Student: A phenylalanine on a helix of dihydroneopterin aldolase stands out at this site, near a loop bearing aspartates. What does a minibinder need here?

Target sequence: MADIVTKLFLEDLEVLVDIGIHDFEINKPQRLQISVSVSLDPAQIDDADEIGATFDYDFIRSEIKELVGSRRFNLQETLCRLILEKITIEKSVVGATVTTKKIDVYPDCAGVGVQMTYTA

Starting binder: NRRRELYTAGFEMMIIYLERGMPGFNSEVVIRRLAEAIRKAAELLRRSDGGLAARLEEKARRVEAIKPDDPDLAEELIAILQEAIALLQ

Backbone model:
């Protein structure tokens, strides 16, 4: 029985997103930090050092950039959920956590954000 | 360039929040975070435009020199952030 737990991550990807409900946020893209953590089914992970043995980080990064560029969002919750949904389509994924964070609000805090977790 | 755009957008949002006069800010934390933000922009430029990076670092030092109890803290921070934005244009 394999006891190795594999979690892959993309940390603090910075993007410009048109997001928020305040008048001063509408049509004024702001920085968002987006982090993703993915837990993989150990039965679907190959120990071989080969192409296709693991989850594709480039895919996640590209999907996030395409999504944030495609429309305006009112709520971080909506963006966070849509990212999570794109990740959990992959059958090897048994868990995922997505965090979005506005990092330029409230000058005396690191950010205001949303985190969502999927467990298969 | 995309990184200049990111830092410009960040400084603009920080200005908006400072202008709205949010009471209860911890002035020491605000000073530290804004100086750090300007220095990150300077680091981006160090290899490509060392003179511009040095000018941004001077702005960060000006932020750090503001006393936390300065009654004009928000106005001084806004002015420095506006200068930093102009440098990134």

Tutor: We can compare each mutant with the parent sequence, meaning the best design so far. All the structures and effects come from computational prediction, not measurement.

Student: On the binder's first helix, M14 rests against target D104. What does M14Q do?

Tutor: It brings a predicted gain and enters the parent sequence. Glutamine still touches target D104, hydrogen bonds to its backbone and reaches P107. An amide probably suits this loop's available backbone better than methionine does.

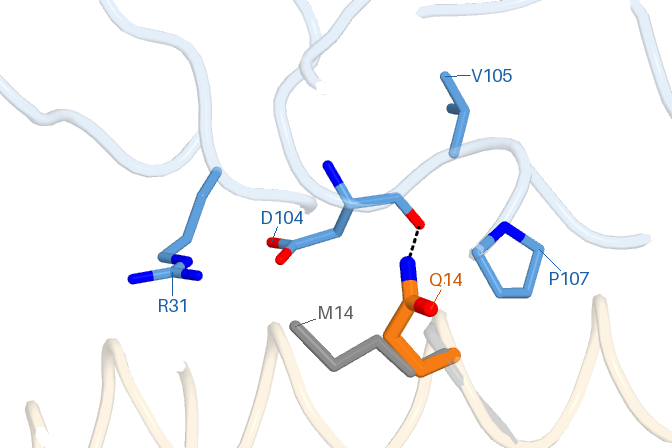
M14Q beside target R31, D104, V105 and P107, with the old side chain gray, the new one orange and target residues blue. These views use one predicted model apiece and draw its polar contacts as dashes; the description keeps to bonds found in a majority of the models.

Student: Binder Y17 lies against that phenylalanine, target F24, along with V105, Y106 and P107. How about Y17R?

Tutor: A loss is predicted. Arginine forms a salt bridge with target E25 and bonds to the loop backbone, but leaves Y106 and P107 and approaches positively charged K102. The new polar contacts apparently cannot replace an aromatic ring.

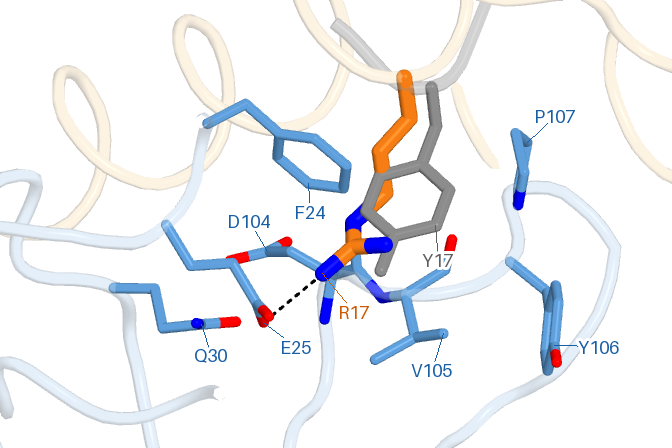
Y17R among target F24, E25 and D104 through P107.

Student: What about Y17F, L18P, R20K and F25S together? Binder Y17 and R20 touch target F24, L18 meets P107, and the binder's loop residue F25 covers target Y106 through D108.

Tutor: That is a large predicted loss, with no reliable placement of the binder. Proline may disrupt the first helix, though no single replacement can be blamed.

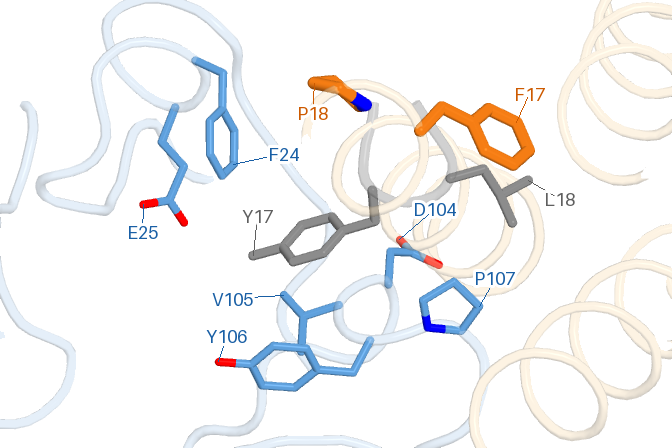
Y17F and L18P, laid onto the earlier pose, near target F24, Y106 and P107.

Student: Binder G10 grazes target R31, M13 touches F24, Q14 bonds to D104, and N26 bonds to D108. What follows from G10H, M13V, Q14F and N26R?

Tutor: The predicted loss is large, and the binding arrangement becomes uncertain. Bulkier side chains at 10 and 14 might crowd the interface, but their effects aren't isolated.

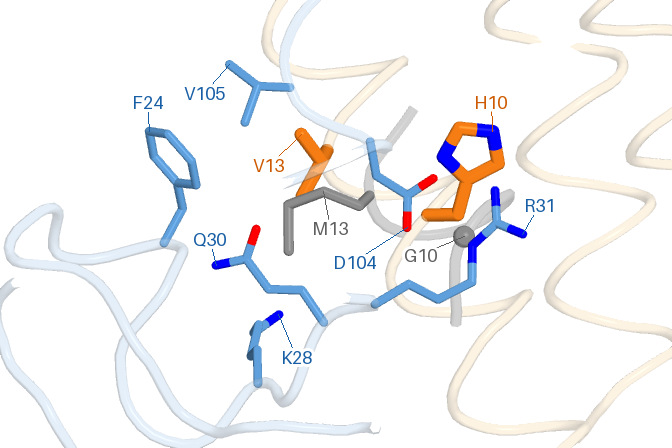
M13V and G10H with target F24, Q30, R31 and D104.

Student: Binder Y7 only brushes target R31, and A37, on the second helix, has no lasting contact. What do Y7V and A37K give?

Tutor: A large predicted gain, so both are carried forward. V7 makes no consistent contact, while K37 forms a salt bridge with target D104 and a hydrogen bond to the I103 backbone. Those bonds probably outweigh the nearby positive charge of target R31 and binder Q14's release of D104.

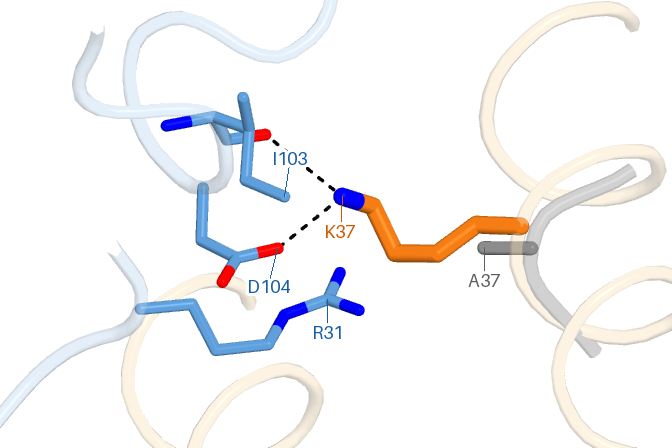
A37K beside target R31, I103 and D104.

Student: Neither R2 nor V7 of the binder holds onto the target. Suppose we take R2E and V7Y?

Tutor: The prediction is essentially unchanged, and the parent sequence stays. E2 pairs with target K65, and Y7 skims E14 and R31, without net benefit. That tyrosine can return so cheaply suggests K37 drives the preceding gain.

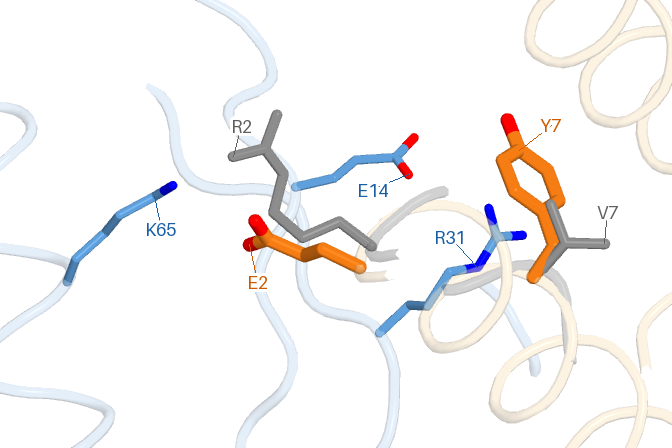
R2E and V7Y with target E14, R31 and K65.

Student: And G10A with F25D? Binder G10 lightly touches target R31 and D104, while F25 leans on P107 and D108.

Tutor: This mutant shows a predicted loss. Alanine meets target R31, but aspartate gives up the ring's contacts. An acid may be unwelcome near target D108, or the added methyl may fit poorly.

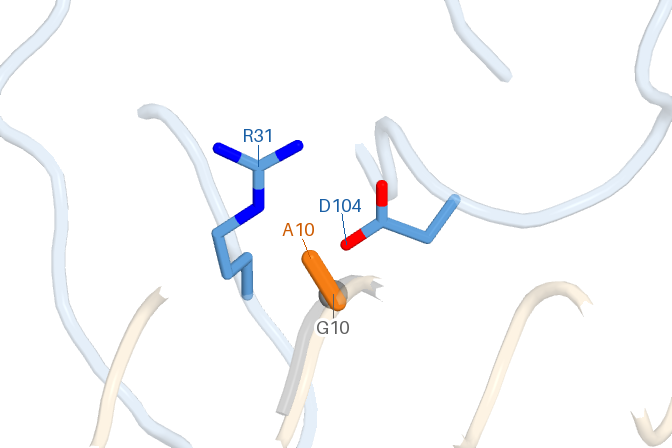
G10A beside target R31 and D104.

Student: Consider R2E, I16L, F25E and Q82E. Binder I16 contacts target F24 and K28, F25 contacts P107 and D108, and the others have no regular partner.

Tutor: Together they produce a predicted loss. Leucine keeps isoleucine's partners, and positions 2 and 82 touch little or nothing. The glutamate at 25 sits close to target D108, making repulsion a plausible cause.

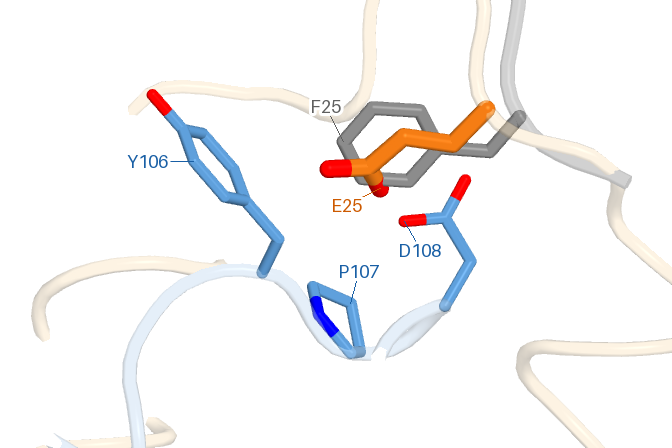
F25E against target Y106, P107 and D108.

Student: Binder S27 is free of the target, whereas K37 bonds to target I103 and D104. How do S27G and K37N fare?

Tutor: They suffer a large predicted loss. Neither new residue holds a contact. Asparagine is uncharged and probably too short to do lysine's job, although glycine could also loosen the second helix.

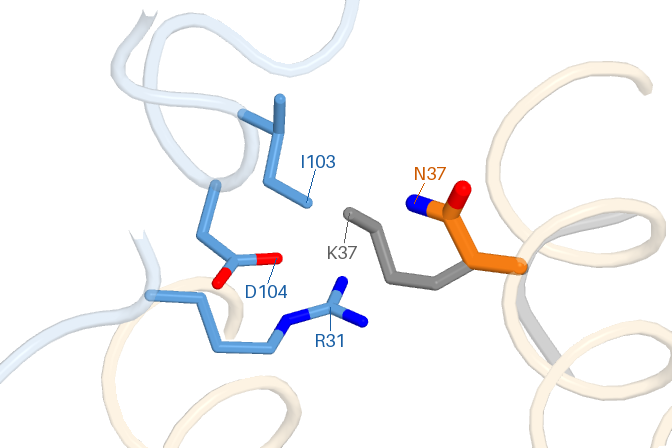
K37N with target R31, I103 and D104.

Student: Binder E12 forms a salt bridge with target K28, and R33 lies along D108, C109 and A110. What happens with E12R and R33F?

Tutor: A large loss is predicted here too. The salt bridge disappears, as does binder I16's contact with K28, while F33 settles against target P107 and C109. Reversing the charge opposite a lysine is the likelier culprit.

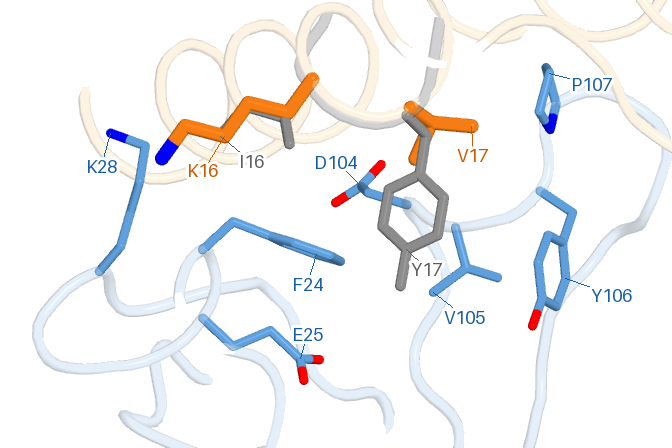
Y17V and I16K, from the separate mutant discussed below, laid onto the earlier pose near target F24 and K28.

Student: That separate mutant, which comes before E12R and R33F in the series, combines A9S, I16K, Y17V and F25Q. Binder A9 touches target L16, I16 meets F24 and K28, Y17 spans F24 and the loop, and F25 meets P107 and D108. What is its outcome?

Tutor: A large predicted loss, leaving no dependable pose. Removing hydrophobic surface around target F24 and putting lysine beside K28 could both contribute.

Student: Does either mutant alter the parent sequence?

Tutor: No. Like I16K, the E12R and R33F pair brings positive charge to a position facing target K28, and it is set aside.

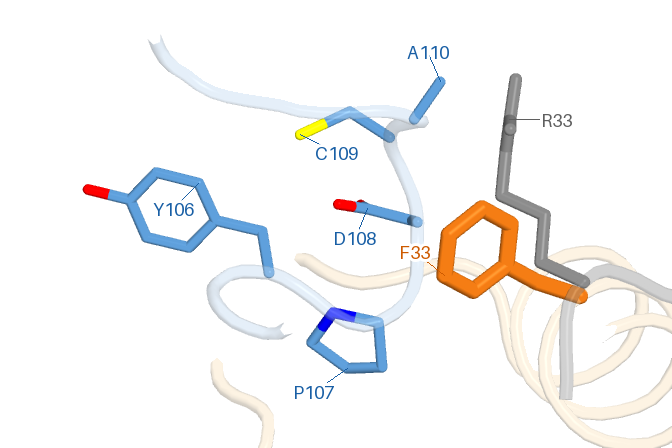
R33F alongside target Y106 through A110.

Student: What of R2E, R3I, V7Y and F25N? Of those binder residues, only F25 has steady partners, target P107 and D108.

Tutor: The result is a predicted gain, and all four join the parent sequence. E2 pairs with target K65, and Y7 hydrogen bonds to R31. I3 and N25 make no lasting contact, but binder P23 now meets target P107. Since R2E with V7Y is neutral by itself, R3I or F25N probably matters, perhaps by letting the binder's loop resettle.

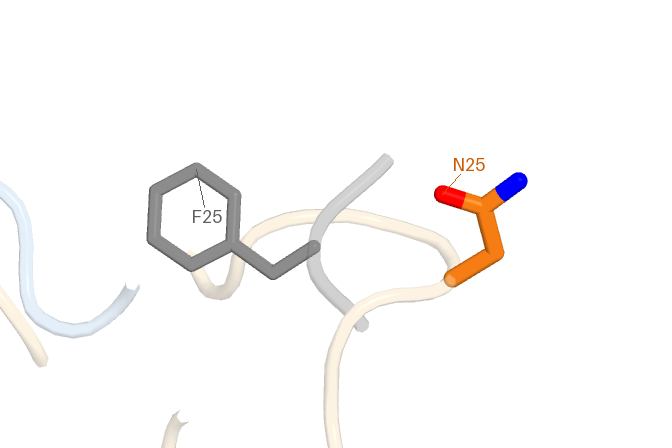
F25N, with the old binder laid onto the new pose and no target residue close enough to draw.

Student: Take E5R, I16D, N26Q and G51E. Binder E5 grazes target L16, I16 touches F24 and K28, N26 bonds to D108, and G51 has no partner.

Tutor: They amount to a predicted loss. D16 forms a salt bridge with target K28, but binder E12 loses its own, and Q26 touches target D108 without the hydrogen bond. Trading one bridge for another probably cannot repay those costs.

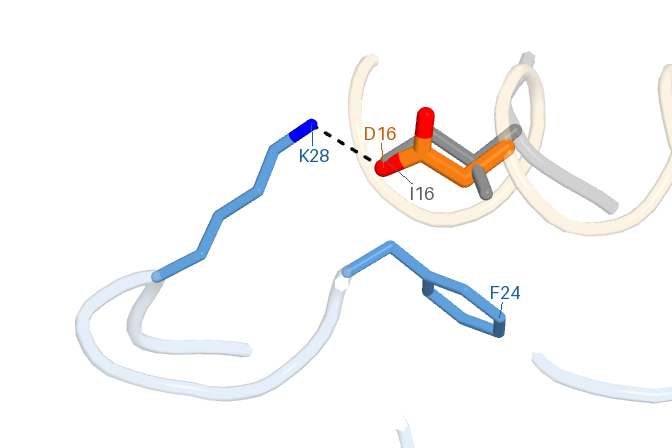
I16D beside target F24 and K28.

Student: What does K37I do alone, given lysine's bonds to target I103 and D104?

Tutor: It causes a large predicted loss. Isoleucine only skims target R31 and D104, and both bonds vanish. This single replacement points to the value of lysine's charged tip.

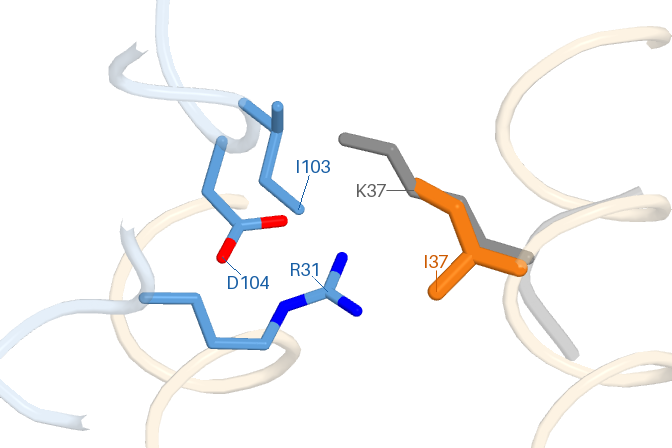
K37I near target R31, I103 and D104.

Student: Binder E12 pairs with target K28, and Y17 now rests on F24 and V105. How about E12Q with Y17R?

Tutor: The pair incurs a large predicted loss. Glutamine drops the salt bridge, while arginine again finds target E25 but nears K102. The loss exceeds that of Y17R alone in an earlier parent, suggesting that the charge at 12 counts.

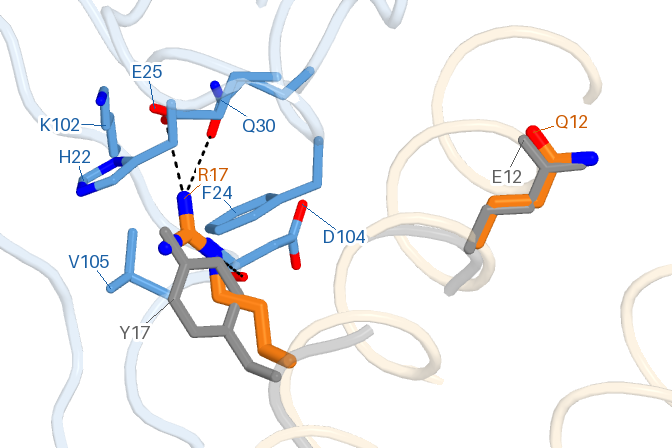
Y17R and E12Q with target F24, E25, Q30, K102 and V105.

Student: And K37L, at the lysine that engages target I103 and D104?

Tutor: Leucine gives a large predicted loss. Like isoleucine, it makes only glancing contact with target R31 and D104. Neither hydrocarbon shape seems able to stand in for the charge.

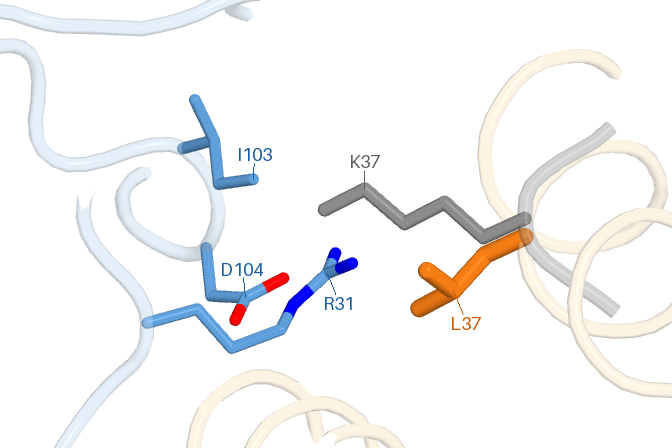
K37L near target R31, I103 and D104.

Student: Binder R33 runs along target D108, C109 and A110. What comes of R33L?

Tutor: No appreciable change is predicted, so arginine stays. Leucine still contacts target D108 and C109, which suggests this position supplies packing more than charge.

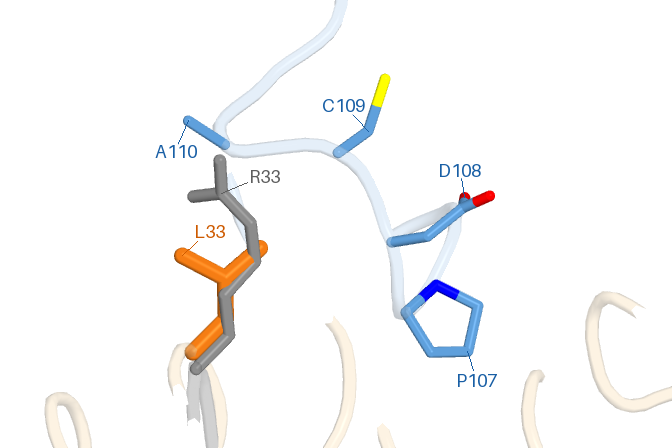
R33L alongside target P107 through A110.

Student: Suppose E12K, N26Q, E36K and K37I come together. Binder E12 pairs with target K28, N26 bonds to D108, K37 bonds to I103 and D104, and E36 has no steady contact.

Tutor: The prediction is a large loss, with no trustworthy pose to inspect. K37I is costly alone, and reversing the charge opposite target K28 probably adds to the damage.

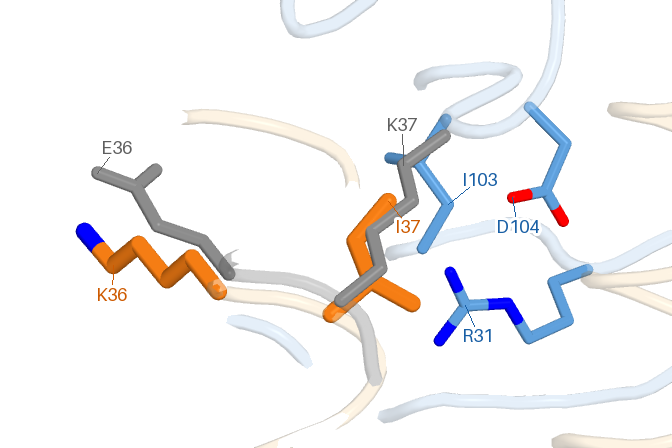
K37I and E36K with target R31, I103 and D104.

Student: Binder L6 sits on the target's strand residues E14, V15, L16 and R31, and Y17 on F24 and V105. What about L6M with Y17R?

Tutor: It comes out as a predicted loss. Methionine keeps leucine's partners, though binder Y7 loses its hydrogen bond to target R31. Arginine once more pairs with target E25 close to K102, and is the likelier cause, given its effect alone.

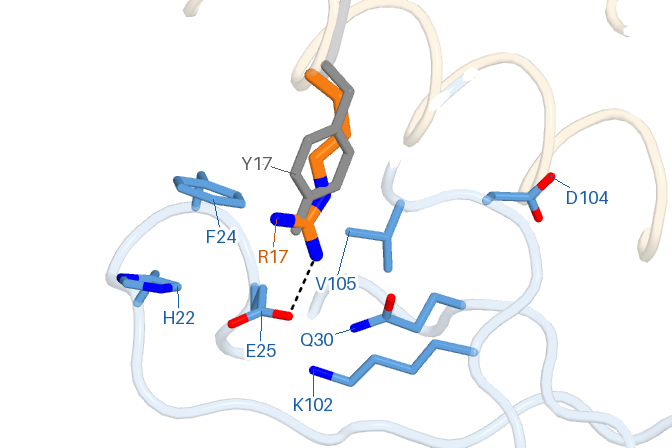
Y17R among target F24, E25, K102 and V105.

Student: Which design ranks highest overall?

Tutor: The current parent sequence, a large predicted gain over the start, with a confidently modelled interface. It carries R2E, R3I, M14Q, F25N and A37K, with tyrosine back at position 7.

Its sequence: NEIRELYTAGFEMQIIYLERGMPGNNSEVVIRRLAEKIRKAAELLRRSDGGLAARLEEKARRVEAIKPDDPDLAEELIAILQEAIALLQ

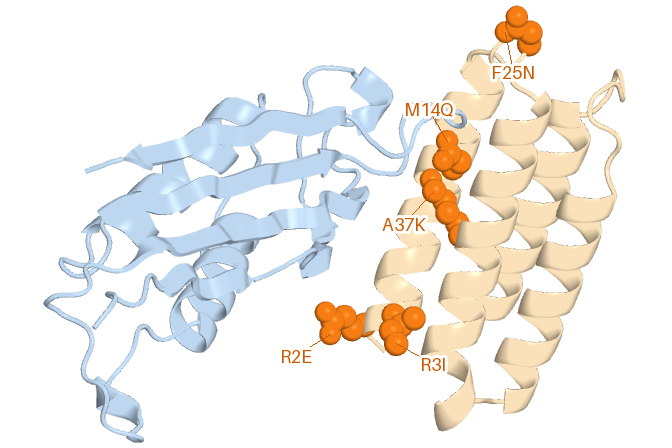
The whole final complex, with the target pale blue, the binder pale orange and side chains that differ from the start as orange spheres.

Student: So what does this target want from a binder?

Tutor: The predictions most clearly favor lysine at binder position 37, reaching target D104 and the I103 backbone. They prefer glutamine to methionine at 14, where it bonds to the same loop's backbone, and tyrosine to arginine at 17, which joins binder M13 and I16 around target F24. With less certainty, because those replacements come in groups, they favor glutamate at 12 opposite target K28 and asparagine at 26 beside D108. Binder L6 covers the target's strands, position 33 accepts arginine or leucine, and 25 need not be aromatic.

They disfavor asparagine or aliphatic residues at 37, and arginine at 17 despite its salt bridge. More tentatively, they argue against positive charge facing target K28, an acid at binder 25 near target D108, and proline within the first helix.